# Mutating a minibinder against a Fusarium chromo domain protein

Target, a chromo domain-containing protein from the Fusarium sambucinum species complex: MNVERFRANYTATTPDPAYLPAKIFNHRCVPADYTVRLVVEMGNGHRIILPEREVQAVYPHFVYGYWKSFSGGRCAKTGFDMFHPFFIHGHRMSRAGRVEYEVQWVGYDELDTTWEKARDLAMWSSDLKDEYDSANQLQ

Starting binder, 69 residues: MARSKDDEESSSGDGGLVRAARIFAAIMLRMIIEDNPEARGWSEEEREEFEDFLFARYLRYVRELRRRR

The binder's first helix lies along a largely hydrophobic target surface that includes Tyr19, Ile48, Leu50 and Val58. Its third helix reaches target Phe6, Tyr10 and Leu20, while its N-terminal loop runs past target Phe83 and Trp124.

All structures and binding outcomes here are computed, not measured. Every mutation is in the binder, and each mutant is compared with the reference, the best design so far.

## I32L

Is I32L predicted to make the binder stickier to the target?

Result: No, far less sticky. Binder Ile32 nestles against target Phe6, Tyr10 and Tyr19, but with leucine the complex cannot be modelled reliably. Leucine is equally greasy yet branches farther from the backbone, so this aromatic cluster probably selects for shape.

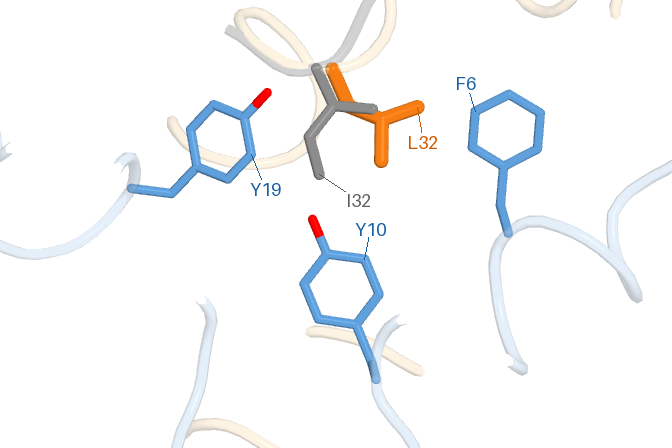
I32L beside target Phe6, Tyr10 and Tyr19, with the old side chain gray, the new one orange and target residues blue. Dashes in these pictures mark polar contacts in a single prediction; the text follows the consensus of the predictions, so the two can differ.

## A2F, K5L, I32T and R40D

True or false: this mutant is expected to outperform the reference in binding.

Result: False, it should underperform badly, and no dependable pose emerges. Binder Ala2 loses its modelled place by target Trp105 and Trp124, while Lys5 and Arg40 have little contact to lose. Polar threonine may suit the aromatic cluster at position 32 poorly, but its effect is not isolated.

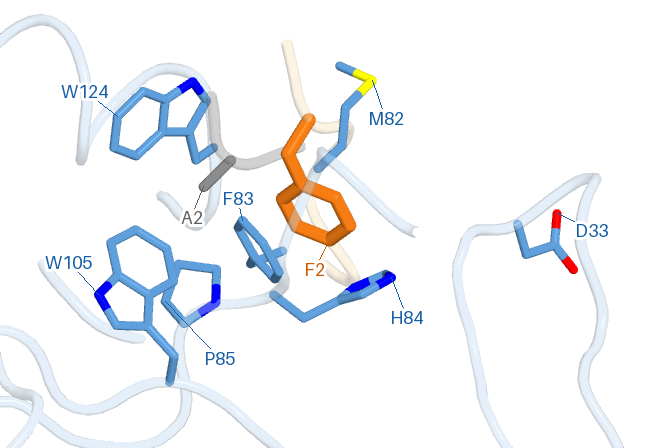
A2F near target Phe83, Pro85, Trp105 and Trp124.

## R3K, E9L, I32L and Y58V

Do these mutations strengthen predicted binding?

Result: No, it gets much weaker, and the binder's placement becomes uncertain. Valine cannot reproduce the hydrogen bond from binder Tyr58 to target Tyr59. However, I32L alone already causes a comparable loss, so the other mutations cannot be judged.

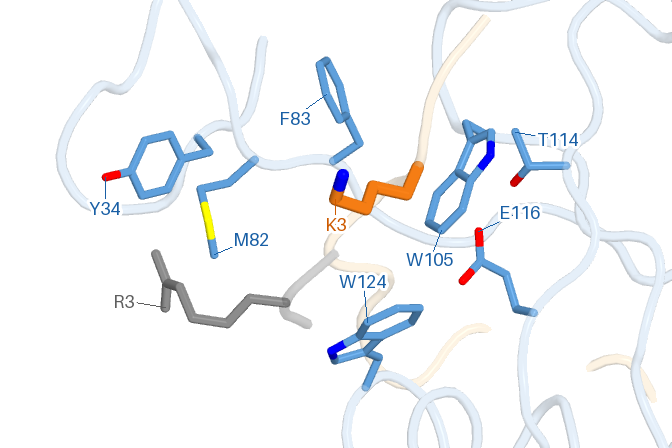
R3K, overlaid on the earlier design's pose, near target Tyr34, Met82 and Phe83.

## E38N

Weaker or stronger in the prediction: the binder with E38N?

Result: Neither. Binder Glu38 rests against target Met1 and Phe6, whereas the shorter, neutral asparagine only grazes Met1. These contacts appear dispensable, or are offset by small shifts elsewhere.

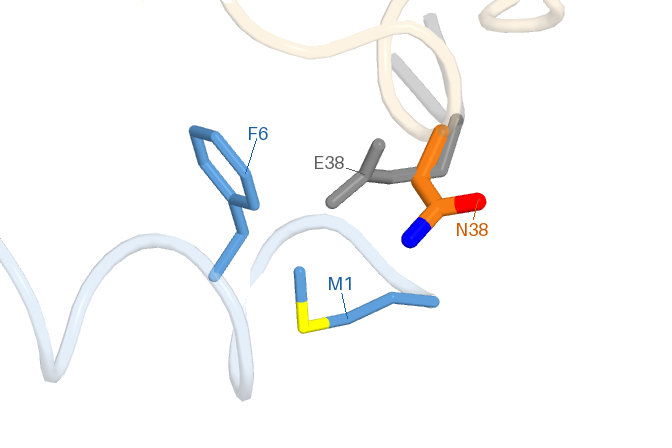
E38N beside target Met1 and Phe6.

## N36E

Could N36E weaken the modelled interaction?

Result: Yes, it likely does. Both side chains touch target Phe6, and the binder's N-terminal loop rearranges around target Trp124. A negative charge may be unwelcome beside an aromatic face and the binder's own acidic Asp35 and Glu38.

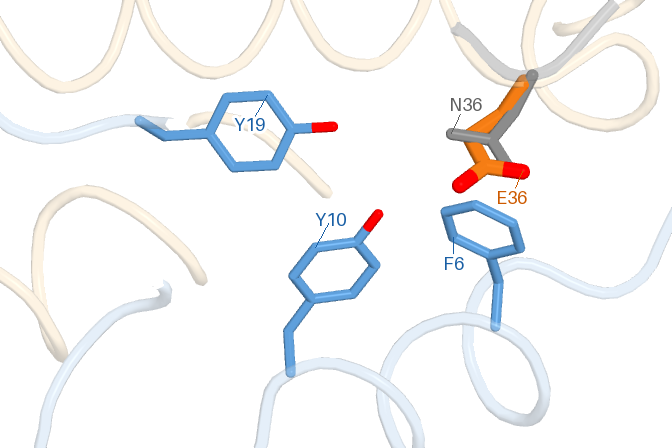
N36E near target Phe6, Tyr10 and Tyr19.

## K5R, A39L, R57N and R66H

Is this mutant expected to bind worse?

Result: No, better, and it becomes the reference. Binder Leu39 reaches target Met1 and Phe6, where alanine only brushes Phe6. Binder Asn57 hydrogen-bonds to the backbone of target Thr11, replacing arginine's bonds to the Tyr10 and Ala12 backbone.

Binder His66 leans on target Val58 and bonds to its backbone, while Arg5 makes no lasting contact. The added packing plausibly helps, though no single mutation can take the credit.

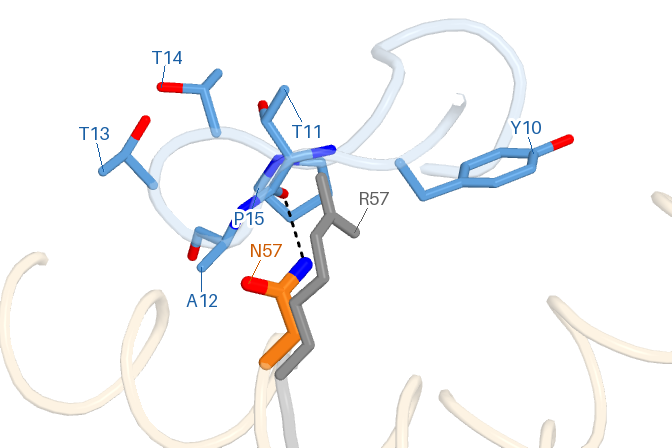
R57N beside target Tyr10, Thr11 and Ala12.

## G16M

Should G16M make the binder stickier in the model?

Result: No, less sticky. Binder Gly16 skims target Glu54 and Ala57, while methionine extends to target Phe86 and Phe87. Meanwhile, binder Phe24 loses target Val55 and binder Tyr58 loses target Val58. The added bulk may nudge the helices out of place.

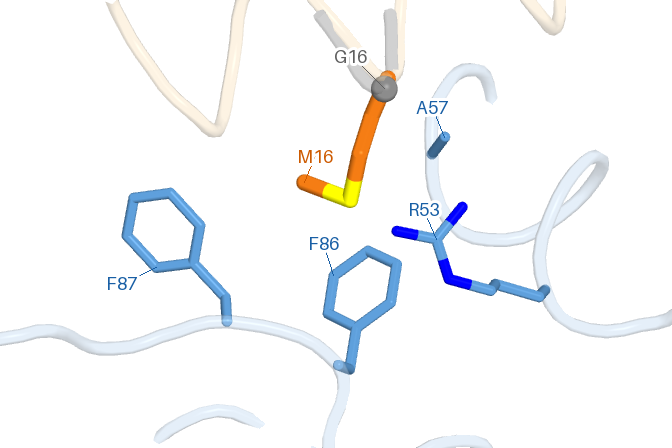
G16M near target Arg53, Ala57, Phe86 and Phe87.

## A20R

True or false: A20R is predicted to bind better than the reference.

Result: False, it binds far worse in the model, with no convincing placement. Binder Ala20 sits against target Glu54. Arginine might seem a natural partner for that acid, but there is probably too little room.

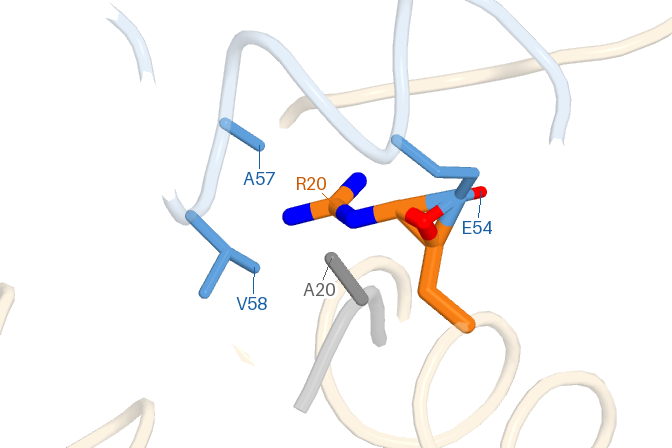
A20R beside target Glu54, Ala57 and Val58.

## E8D

Does E8D strengthen computed binding?

Result: No, it stays about the same. Binder Glu8 has no persistent partner here, and aspartate gains a hydrogen bond to target His84. On a probably flexible loop, such a bond may barely repay the cost of displacing water.

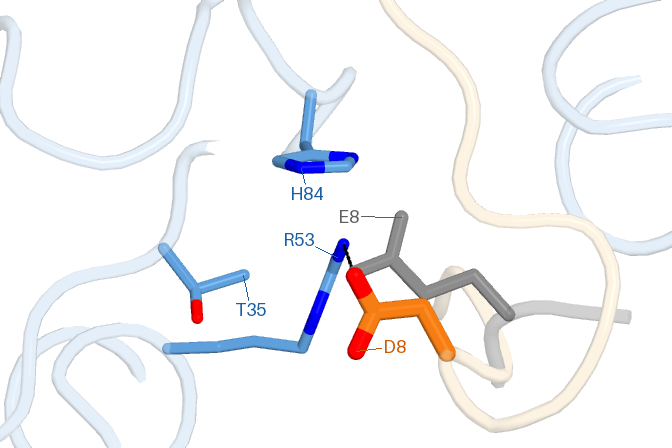
E8D near target Thr35, Arg53 and His84.

## S11T, F24Y, R30L and E46I

Is predicted binding weaker or stronger with these mutations?

Result: Much weaker, with no trustworthy pose. Binder Phe24 fills a hydrophobic pocket of target Pro21, Leu50, Val55, Val58 and Tyr59, where tyrosine's hydroxyl could be hard to bury. Binder Glu46 touches target Val3, while Ser11 and Arg30 make little contact. F24Y is the natural suspect, but it is not tested alone.

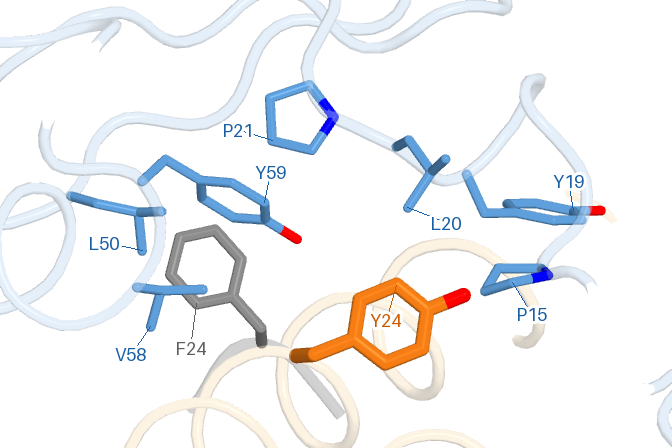
F24Y among target Pro21, Leu50, Val58 and Tyr59.

## R47L

Could R47L weaken the predicted interaction?

Result: Unlikely; it should strengthen it, and R47L joins the reference. Neither side chain keeps contact with the target, so the contacts do not explain the gain. Leucine may help hold the binder's third helix in place.

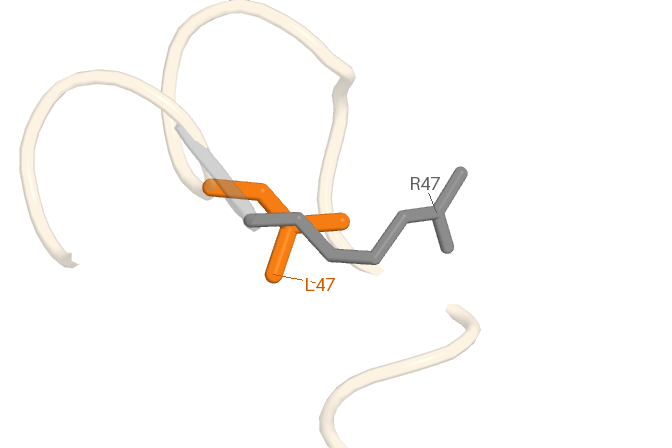
R47L, with no target residue close enough to draw.

## A21V

Is the A21V mutant predicted to bind worse?

Result: No, better, so it becomes the reference. Alanine and valine both merely brush target Val58, but binder Tyr58 now rests against target Tyr59 as well as hydrogen-bonding to it. The slightly larger side chain may firm up the packing nearby.

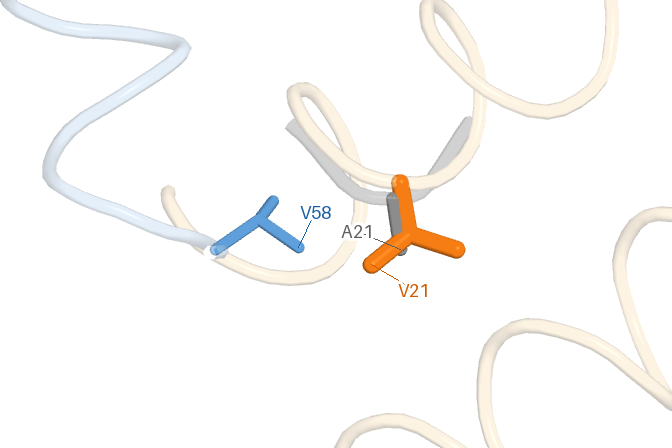
A21V beside target Val58.

## S4F, R5I, M31F and H66M

Are these mutations expected to make the binder stickier?

Result: No, less sticky. Binder Phe4 reaches target Trp105 and Trp124, Ile5 meets target Tyr34 and Met82, and Phe31 adds target His46 and Ile48. However, binder Ser4's hydrogen bond to target His84 disappears, as does binder His66's to the target Val58 backbone. Wider hydrophobic contact does not guarantee a gain, though the cause here is unresolved.

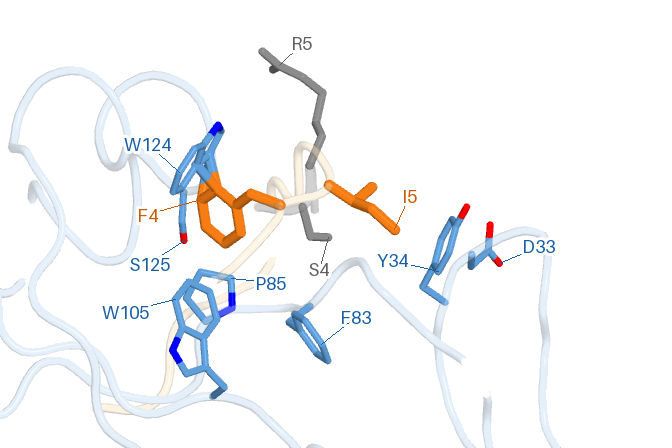
S4F and R5I near target Tyr34, Pro85, Trp105 and Trp124.

## E46D

True or false: E46D would outperform the reference in modelled binding.

Result: False, the two would tie. Both acids touch target Val3, so shortening this side chain seems to matter little.

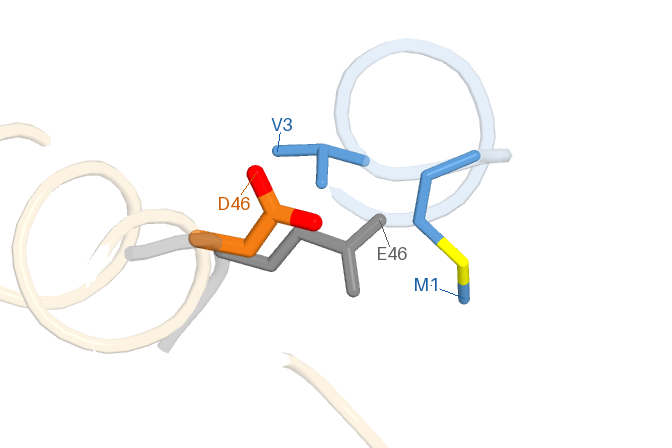
E46D beside target Met1 and Val3.

## N36F

Does N36F strengthen predicted binding?

Result: No, it stays about the same. Like asparagine, phenylalanine lies against target Phe6, and the aromatic pairing brings no net benefit. This position apparently has room for a ring without needing one.

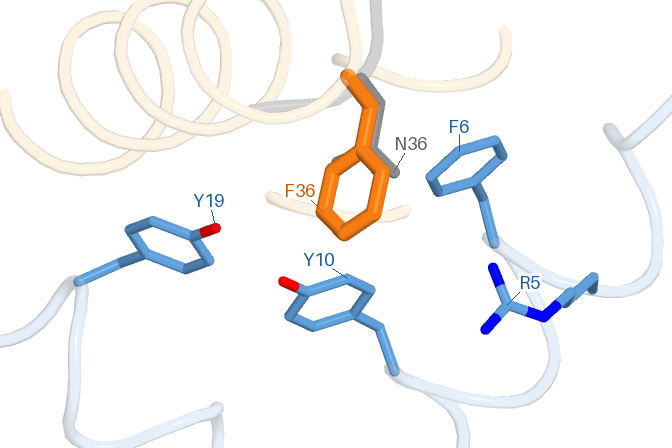
N36F near target Phe6, Tyr10 and Tyr19.

## E9D, I23V, M31S and D35L

Weaker or stronger, as computed: the binder with these mutations?

Result: Much weaker. Binder Val23 retreats from target Glu54, and Ser31 loses methionine's contact with target Met42. Binder Leu35 still touches target Tyr19 but cannot hydrogen-bond to it as aspartate does. Position 9 stays unengaged. Together, the changes probably loosen the first helix's grip.

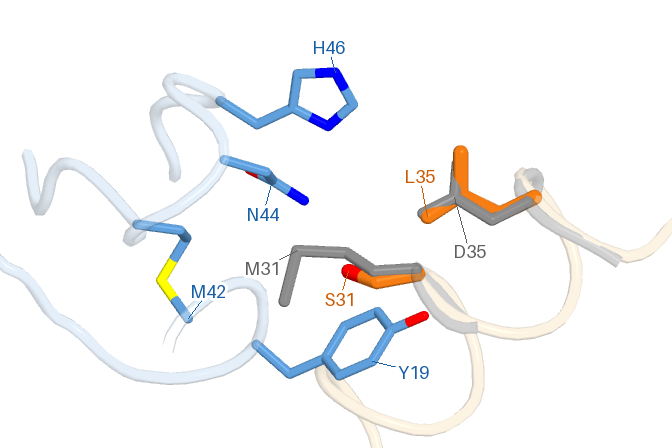
M31S and D35L near target Tyr19, Met42 and His46.

## N36H

Could N36H weaken the modelled interaction?

Result: Unlikely; it should stay similar. Histidine keeps the contact with target Phe6 and adds a hydrogen bond to target Tyr10, without a clear gain. Asparagine, phenylalanine and histidine all perform alike, which suggests that glutamate's drawback is its charge.

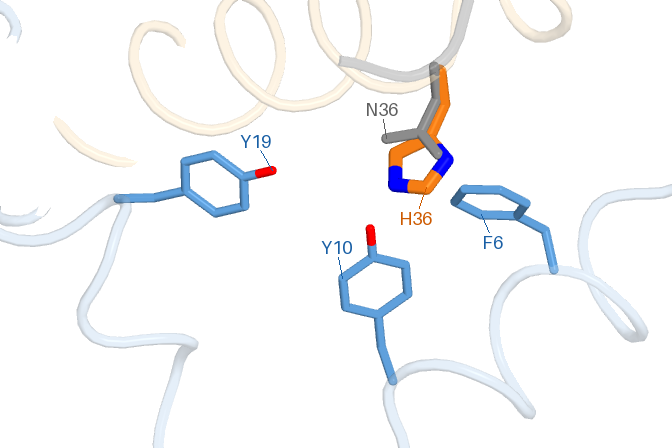
N36H beside target Phe6, Tyr10 and Tyr19.

## L17M, F50Y, V62M and L65G

Is this mutant expected to bind worse?

Result: Yes, worse. Both new methionines keep contact with target Val58. However, binder Tyr50 retains only target Phe6, losing Arg7 and Tyr10, and Gly65 gives up leucine's contact with target Tyr59. Glycine may also fray the helix, since neighbouring binder His66 releases target Val58. The blame cannot be apportioned.

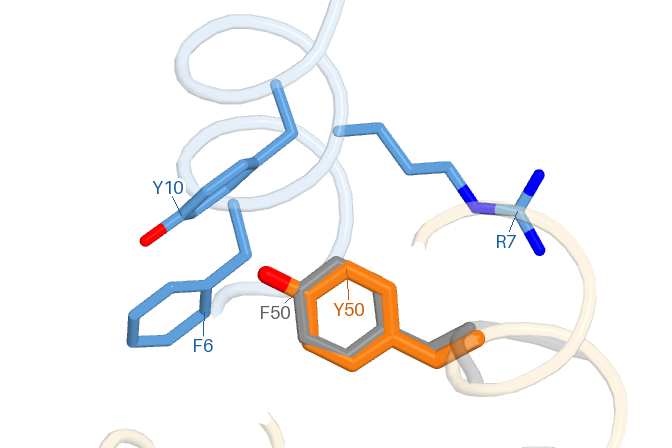
F50Y near target Phe6, Arg7 and Tyr10.

## A2S, E34R, W42L and Y58H

Do these mutations make the binder stickier in the prediction?

Result: No, far less sticky. Binder Ser2 and Arg34 gain hydrogen bonds to the target's Asp81 backbone and His46, respectively, and binder His58 preserves tyrosine's contacts. But binder Leu42 loses tryptophan's contact with target Phe6, and binder Phe50 slips off target Arg7 and Tyr10. Loosening at this aromatic patch may outweigh the new bonds, though no mutation is isolated.

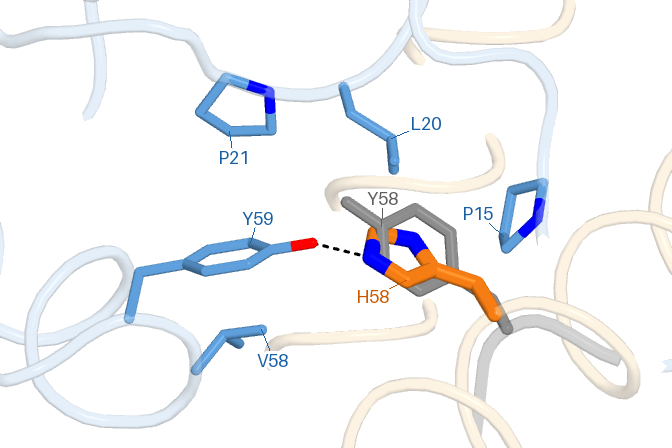
Y58H near target Leu20, Val58 and Tyr59.

## The final design

The best design carries K5R, A21V, A39L, R47L, R57N and R66H. It is predicted to bind far better than the start, with a confidently modelled interface.

Final binder: MARSRDDEESSSGDGGLVRAVRIFAAIMLRMIIEDNPELRGWSEEELEEFEDFLFANYLRYVRELHRRR

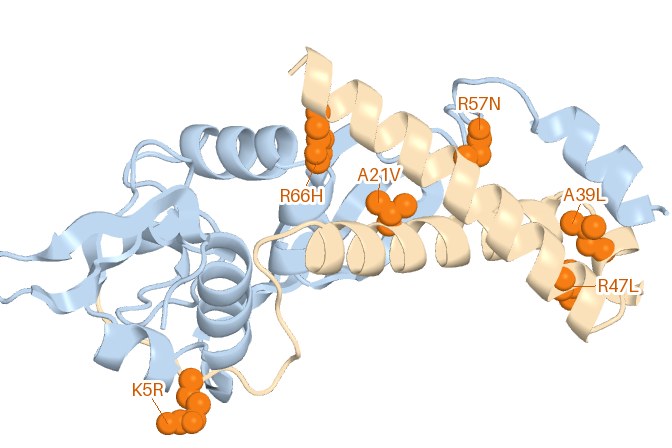
The final complex, with the target pale blue, the binder pale orange and side chains that differ from the start as orange spheres.

## What this target wants

The predictions favor well-fitted hydrophobic side chains at two patches. Around target Phe6, Tyr10 and Tyr19, binder position 32 needs isoleucine's shape, with support from Leu39, Trp42, Phe50 and Phe53. Around target Leu50, Val58 and Tyr59, binder Phe24 is central, joined by Ile27, Tyr58 and Leu65. Binder Met31 adds a flexible contact with target Tyr19 and Met42.

The favored design also keeps hydrogen bonds from binder Asp35, Tyr58 and His66 to target Tyr19, Tyr59 and the Val58 backbone, respectively. Apart from Ile32, support for these positions comes from contacts and combined mutations, so it is less certain.

The models prefer small residues at binder positions 16 and 20, valine at 21 and leucine at 47, and they tolerate the changes tried singly at 8, 38 and 46. They argue against leucine at 32, glutamate at 36, and adding bulk or hydrogen bonds at the expense of the existing fit.